# Design review: a minibinder against a beta-xylosidase C-terminal domain protein

The target was a Beta-xylosidase C-terminal Concanavalin A-like domain-containing protein from Pseudomonadota.

Target sequence: MDCVDHKVLDAPFTYDIVYFSYDVNVYEHRDSTIELHLERDGLVKKLRFTGPQELKIEEGFPQATGGMFFEDVSSHGLDGLTVYVGDFEATTGSITFWARSVELL

Starting binder sequence: MRVIDRGGILSVYAKKEYDASLSEEEVEDLAISYAEEIMEELGIKGDYTLVYYPHHSSDKSDPDNKATLYIKLVKKLN

Folding the sequences together gives this model.
Amino acid sequence: MDCVDHKVLDAPFTYDIVYFSYDVNVYEHRDSTIELHLERDGLVKKLRFTGPQELKIEEGFPQATGGMFFEDVSSHGLDGLTVYVGDFEATTGSITFWARSVELL
Amino acid sequence: MRVIDRGGILSVYAKKEYDASLSEEEVEDLAISYAEEIMEELGIKGDYTLVYYPHHSSDKSDPDNKATLYIKLVKKLN
Repeated sequence: MDCVDHKVLDAPFTYDIVYFSYDVNVYEHRDSTIELHLERDGLVKKLRFTGPQELKIEEGFPQATGGMFFEDVSSHGLDGLTVYVGDFEATTGSITFWARSVELL
Repeated sequence: MRVIDRGGILSVYAKKEYDASLSEEEVEDLAISYAEEIMEELGIKGDYTLVYYPHHSSDKSDPDNKATLYIKLVKKLN
């Protein structure tokens, strides 16, 4: 079983969140999406996560990204989940969730 | 410390402050020692995957610019 950083974005903790949306498909949740736009030094990386689960947003979100990591969980046998968006600080202002896939837009 | 059991997969996410003057070998030893301490506290035996990240805060509000060791543990519990 691998414990591997997801290759979609290197060092997510070095970015700030500048945009968040959650588009809920009430008929087929696997088609729901979360978009995160991450900014560093004037560059914006736009990420779309499909089929998010267990979304947790702490008070003060989106101000704290200092512990943010993306883990590749595709080898964990978690019924189609491939990415975990986690936070080592687990503190005020963080966001965490699992998703079925992630893509860089 | 965050402990997650999902689908029989145990994941532990933790952090520990350390002296930034430690060598790479000393940081690795600390990571291993801390991981064993966590698993003993949880009462879980057997092999697990450990990944660790030495990280220095550049936050100007932190007067000591402290070093932080981030740890991920992953274990299949059956």

All structures were computer models, and every effect on binding was predicted from them rather than measured.

## 1. K15Q

In silico, K15Q lowered affinity for the target. In the starting design, Lys15 on the binder's second strand lay against target Glu89 and formed a salt bridge with it. The glutamine variant could not be placed reliably on the target. Glutamine can form hydrogen bonds but has no charge, so losing the ion pair was a plausible cause. The starting design remained the incumbent.

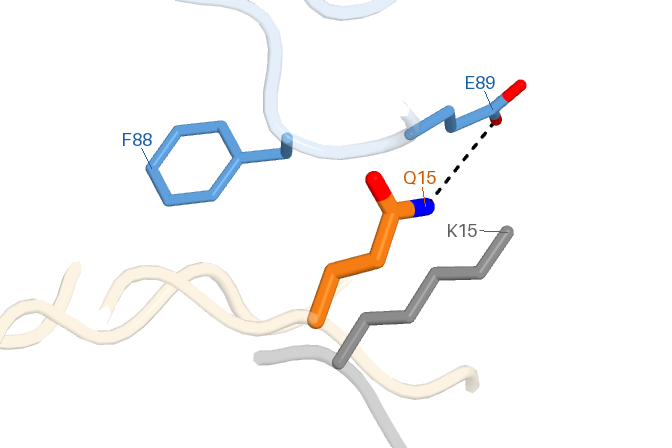
K15Q beside target Phe88 and Glu89, with the old side chain in gray, the new one in orange and target residues in blue. Here and below, any dashes link polar atoms that lie close in one sampled model; a bond that most other predictions lack is treated as absent in the text.

## 2. V74R

For binding to the target, V74R was predicted to be beneficial. Val74, on the binder's fourth strand, had touched target Met1 and Cys3. Arginine kept both contacts, reached target His76 and formed a salt bridge with target Glu71. Its length and charged tip apparently outweighed two losses elsewhere: binder Thr49 left target Cys3, and binder Lys76 no longer rested firmly on target Met1. This variant became the incumbent.

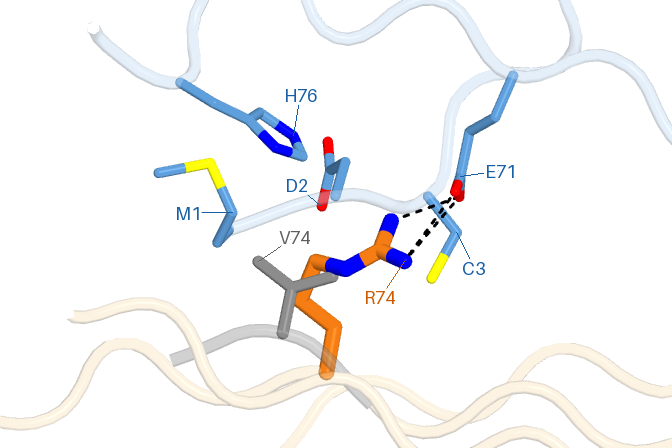
V74R among target Met1, Cys3, Glu71 and His76.

## 3. Y70I and R74V

Modeling suggested that, with Y70I and R74V together, the binder lost much of its affinity. On its fourth strand, Tyr70 had contacted target Phe88 and hydrogen-bonded to the backbone of target Gly66, while Arg74 had paired with target Glu71. The variant had no dependable binding pose. An aromatic ring and a positive charge had been removed at once, so their shares of the loss could not be separated. The incumbent was kept.

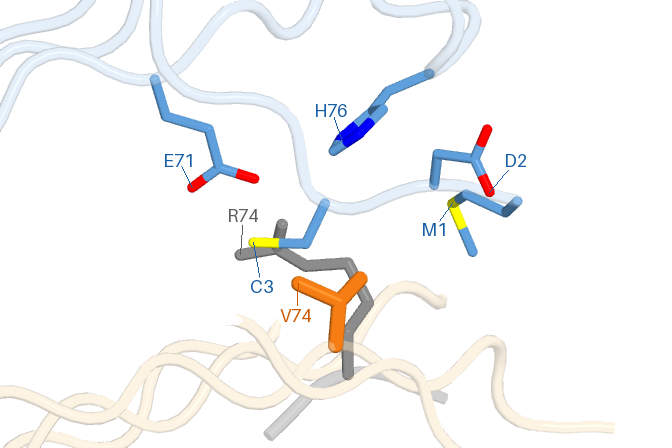
The R74V substitution, with target Met1, Cys3, Glu71 and His76.

## 4. R6P

In silico, R6P weakened binding and was dropped. Arg6, on the binder's first strand, had hydrogen-bonded to target Gln53 and lain against target Trp98, whereas proline made no lasting contact. Proline also lacks a backbone amide hydrogen and generally fits poorly in strands, which may have added to the cost. Binder His55 and Tyr70 picked up target Thr14 and Phe13, respectively, but binder Arg74 lost target His76.

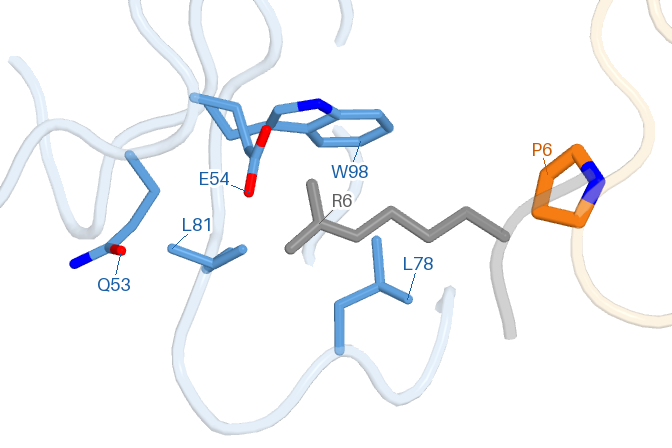
R6P near target Gln53, Leu78 and Trp98.

## 5. V51K and S61N

The pairing of V51K and S61N was computed to benefit binding. Val51, on the binder's third strand, had only rested against target Cys3. Lysine preserved that contact and added a hydrogen bond to the Cys3 backbone and a salt bridge with target Asp5. Binder position 61, in a loop, had no persistent target contact as serine or asparagine. The new bonds offered a possible explanation, but neither substitution was tested alone. Both passed into the incumbent.

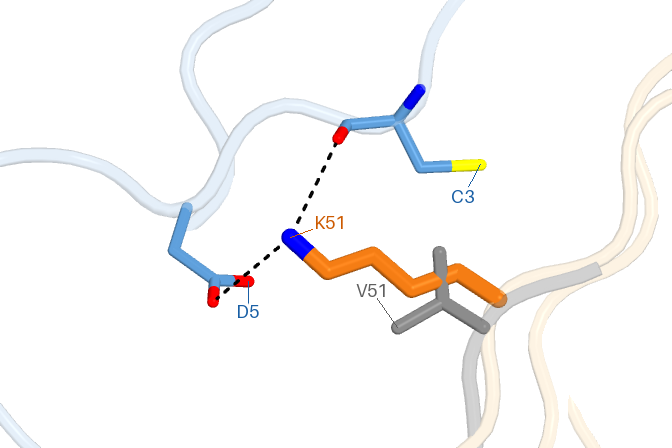
V51K next to target Cys3 and Asp5.

## 6. R2M and K76E

Modeling indicated a large loss of affinity upon R2M and K76E. Arg2, on the binder's first strand, had touched target Ala90 and hydrogen-bonded to its backbone; methionine kept the contact without the bond. On the fourth strand, binder position 76 only grazed target Met1 as either residue. The pair also made the binder more negative against an acidic target, a possible further cost, though neither substitution could be singled out. Both were discarded.

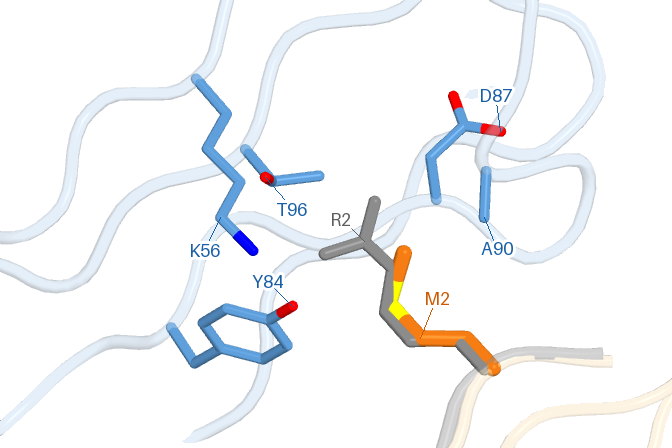
R2M with target Lys56, Tyr84, Asp87, Ala90 and Thr96.

## 7. K72H

In silico, K72H sharply reduced affinity. Lys72, on the binder's fourth strand, had formed salt bridges with both Asp5 and Glu71 of the target while fitting against its Cys3, Phe69 and Phe88. No trustworthy complex emerged with histidine. Being shorter and mostly uncharged at neutral pH, it probably could not serve two carboxylates as lysine had. The incumbent kept Lys72.

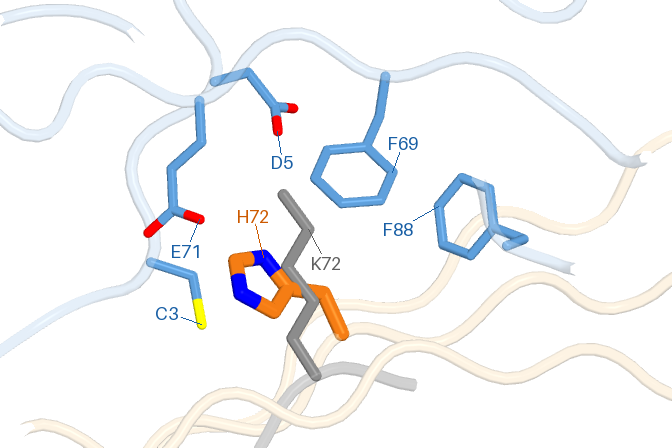
K72H amid target Cys3, Asp5, Phe69, Glu71 and Phe88.

## 8. R6L and R74L

For binding to the target, combining R6L with R74L was predicted to be very harmful. Binder Arg6 had engaged target Gln53 and Trp98, and binder Arg74 had engaged target Met1, Cys3, Glu71 and His76. Leucine offered nonpolar bulk but could supply neither the hydrogen bond to Gln53 nor the salt bridge to Glu71. Either loss might have mattered, and the variant's placement was too uncertain to reveal new contacts. The incumbent stood.

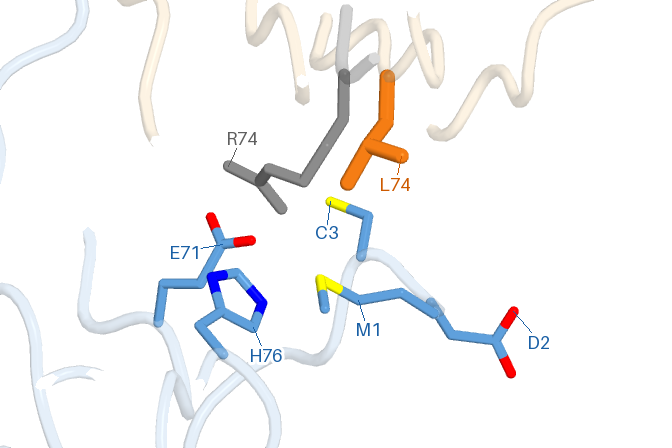
R74L beside target Met1, Cys3, Glu71 and His76.

## 9. Y70F

Modeling suggested that the binder gained affinity upon Y70F. Removing the hydroxyl from binder Tyr70 ended its hydrogen bond to the target's Gly66 backbone, but the ring stayed on target Phe88 and now also met target Phe13. Elsewhere, binder Arg2 acquired a hydrogen bond to target Ser94. A site bordered by two phenylalanines seemed to reward a nonpolar ring more than the polar bond. Phe70 joined the incumbent.

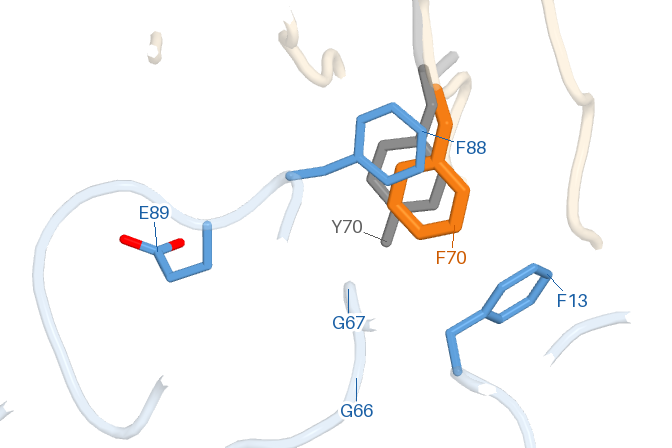
Y70F with target Phe13, Gly66, Gly67 and Phe88.

## 10. Y53N and R74K

In silico, Y53N with R74K greatly lowered affinity. Tyr53, on the binder's third strand, had hydrogen-bonded to target Asp5 and leaned on target Phe88; asparagine held neither. Binder Lys74 preserved the salt bridge with target Glu71 and the contacts with Met1 and Cys3, but missed His76. Binder Lys72 also lost target Glu71, and binder Arg2 lost target Ser94. The damage could not be assigned to one substitution, and neither was kept.

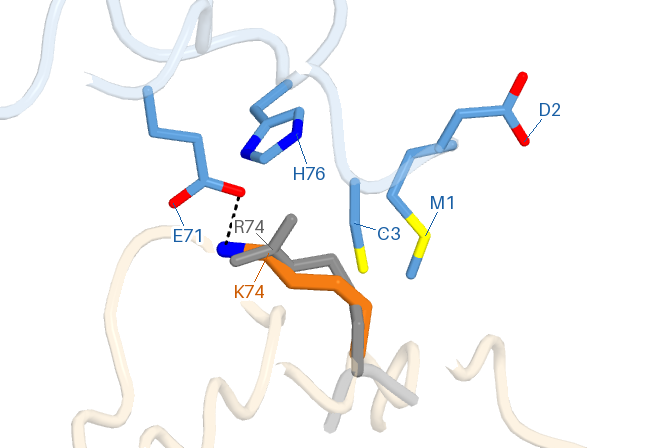
R74K near target Met1, Cys3, Glu71 and His76.

## 11. T49S

For binding to the target, T49S was predicted to be inconsequential. Threonine and serine at this site on the binder's third strand both hydrogen-bonded to the backbone of target Met1. The two differ only by a methyl group, which apparently contributed little here. With no clear gain, the incumbent retained Thr49.

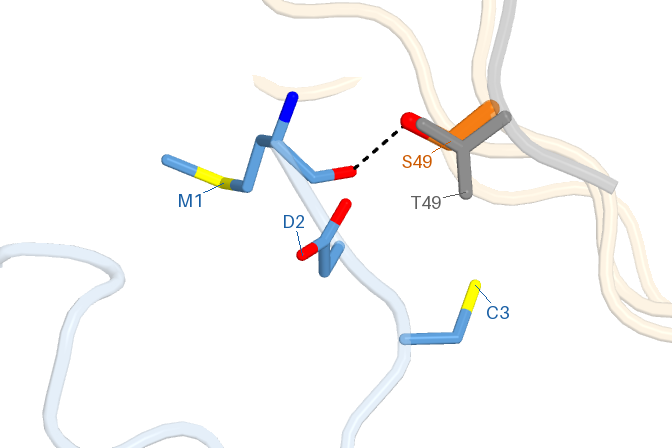
T49S alongside target Met1, Asp2 and Cys3.

## 12. I4E

Modeling suggested that, upon I4E, the binder lost affinity. Ile4, on its first strand, had nestled against target Tyr84 and Trp98. Glutamate only brushed those rings, and binder Tyr13 lost its hydrogen bond to target Glu71. A carboxylate is costly to strip of water and was probably a poor match for this aromatic patch. The incumbent was unchanged.

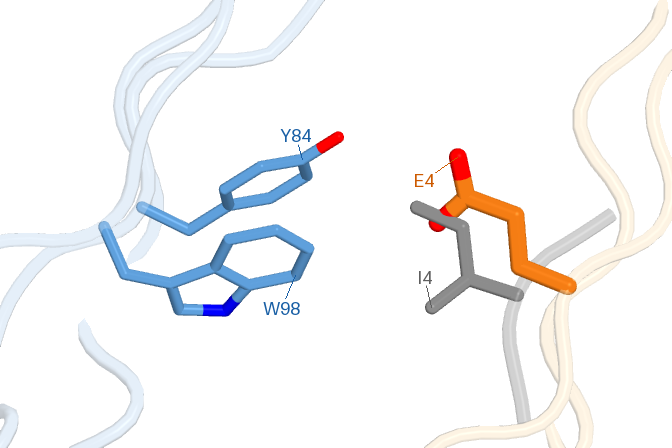
I4E facing target Tyr84 and Trp98.

## 13. I9R

In silico, I9R left affinity essentially unaltered. Ile9, on the binder's second strand, had touched target Met1 and His76. Arginine gave up Met1 but stayed against His76, hydrogen-bonded to its backbone and formed a salt bridge with target Asp2.

Other contacts shifted too. Binder Phe70 gained target Gly67, and binder Arg74 traded target Met1 for Asp2, while binder Thr49 and Lys72 lost target Met1 and Cys3, respectively. Gains and losses seemed to cancel despite the added salt bridge, and Ile9 stayed.

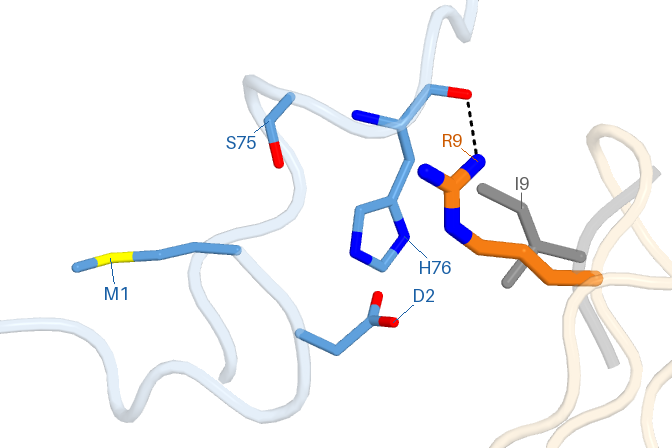
I9R with target Met1, Asp2, Ser75 and His76.

## 14. R2L

R2L was computed to harm binding. In the incumbent, binder Arg2 hydrogen-bonded to target Ser94 and to the backbone of target Asp87 and Glu89. Leucine merely rested against target Ala90. This part of the target appeared to favor a side chain able to donate several hydrogen bonds, which also fitted the earlier variant containing R2M. Arg2 was retained.

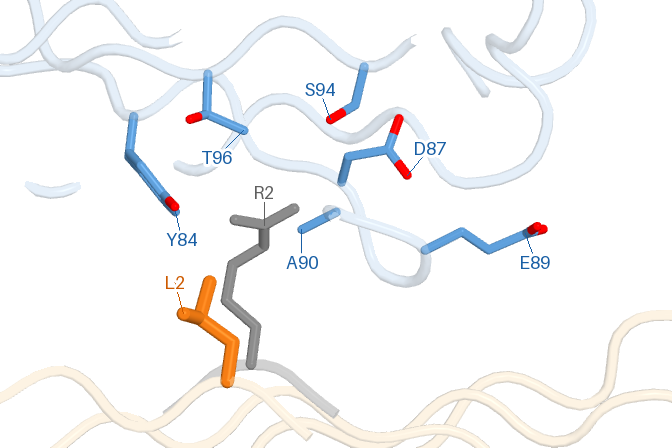
R2L among target Asp87, Glu89, Ala90 and Ser94.

## 15. F70I

Modeling pointed to a steep loss of affinity upon F70I. Binder Phe70 had lain against target Phe13 and Phe88, and the isoleucine variant yielded no reliable bound arrangement. Unlike the earlier Y70I, this substitution stood alone, so it suggested that hydrophobicity was not enough here. A short, branched side chain probably lacked the reach and flat face of the ring. The incumbent kept Phe70.

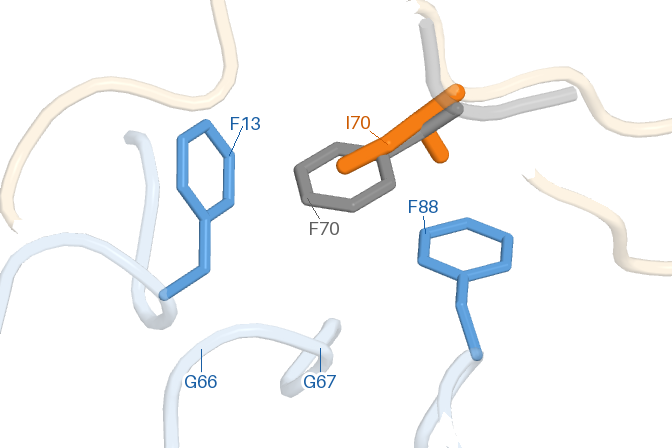
F70I beside target Phe13, Gly66, Gly67 and Phe88.

## 16. D29N

For binding to the target, D29N was predicted to be beneficial. Position 29 lay in the binder's first helix and made no sustained target contact as either residue, so its contacts did not explain the gain. Removing a negative charge might have eased long-range repulsion from the acidic target, but that remained conjecture. The variant became the incumbent.

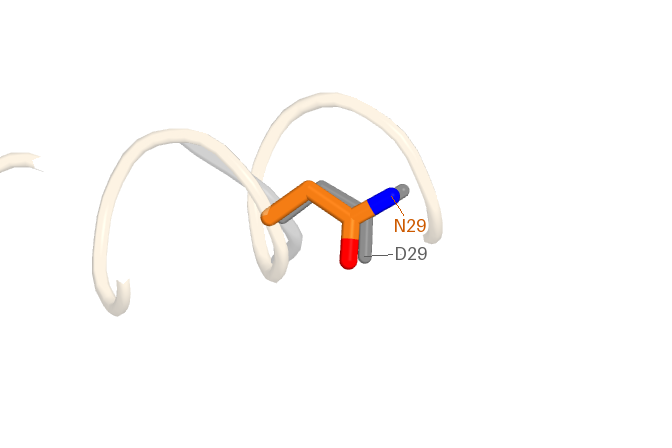
D29N, with no target residue near enough to be drawn.

## 17. Y13V and F70L

In silico, Y13V together with F70L cut affinity severely. Tyr13, on the binder's second strand, had met target Phe69, Tyr84 and Phe88 and hydrogen-bonded to target Glu71. Binder Phe70 had covered target Phe13, Gly67 and Phe88. The variant could not be positioned with confidence. Losing two rings around Phe88 probably undermined the aromatic packing, although their separate costs were unknown. Neither substitution was adopted.

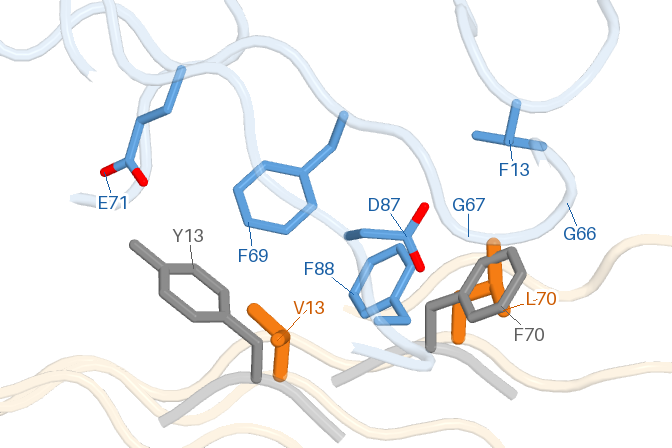
Y13V and F70L with target Phe13, Gly67, Phe69, Glu71 and Phe88.

## 18. R74V

Modeling suggested that the binder lost a great deal of affinity upon R74V. Valine still touched target Met1 and Cys3, but the salt bridge to target Glu71 and the contact with His76 disappeared. Binder Thr49 regained its packing against target Cys3, whereas binder Lys72 stopped packing against target Cys3 and Glu71, and binder Arg6 lost target Leu78. Arg74 thus seemed to support contacts beyond its own, and it stayed in the incumbent.

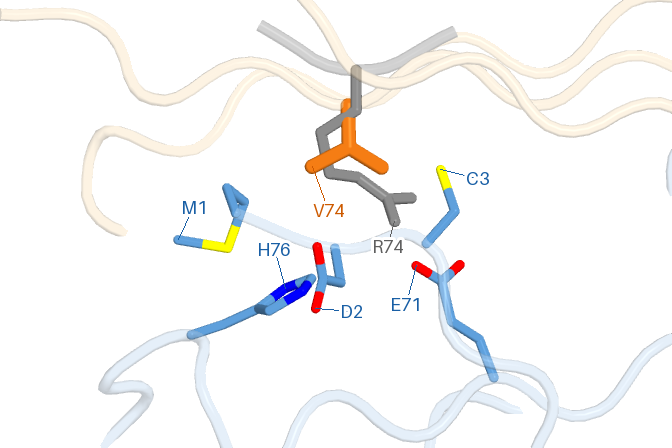
R74V next to target Met1, Cys3, Glu71 and His76.

## The final design and what the target favored

The best design was variant 16, which carried D29N, V51K, S61N, Y70F and V74R. It was predicted to bind far better than the starting design, and its interface was modeled with confidence.

Final binder sequence: MRVIDRGGILSVYAKKEYDASLSEEEVENLAISYAEEIMEELGIKGDYTLKYYPHHSSDKNDPDNKATLFIKLRKKLN

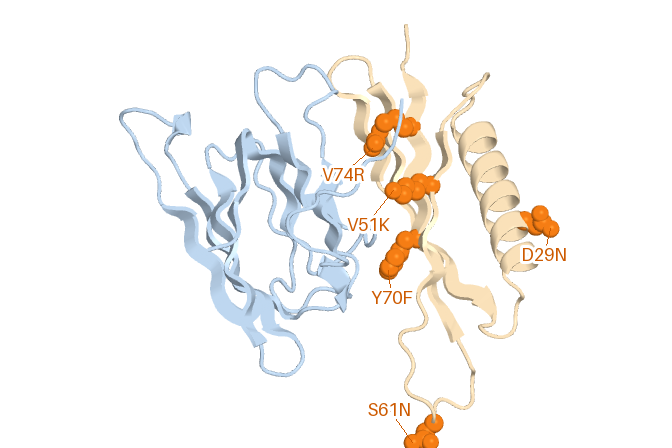
The whole final complex, with the target in pale blue, the binder in pale orange and side chains that differ from the start as orange spheres.

The predictions favored a binder whose strands presented long, positive side chains to the target's acids: Lys15 to target Glu89, Lys72 to target Asp5 and Glu71, and Arg74 to target Glu71. Binder Lys51 also paired with target Asp5, though its benefit was never isolated. Arginine was preferred at binder positions 2 and 6, where it hydrogen-bonded around target Asp87 to Ser94 and to target Gln53, respectively.

Against the target's aromatic residues, the models favored phenylalanine at binder position 70 over both tyrosine and isoleucine, and nonpolar Ile4 opposite target Tyr84 and Trp98. Binder Tyr13 and Tyr53 each combined contact with target Phe88 and a hydrogen bond to a target acid, although each was replaced only alongside another substitution. Binder positions 9 and 49 tolerated the substitutions tried, and position 29 did better with asparagine than aspartate.

On these predictions, the changes to avoid were shortening or neutralizing the binder's key lysines and arginines, trading its interface rings for aliphatic side chains, putting proline at position 6, and placing an acid against the target's Tyr84 and Trp98.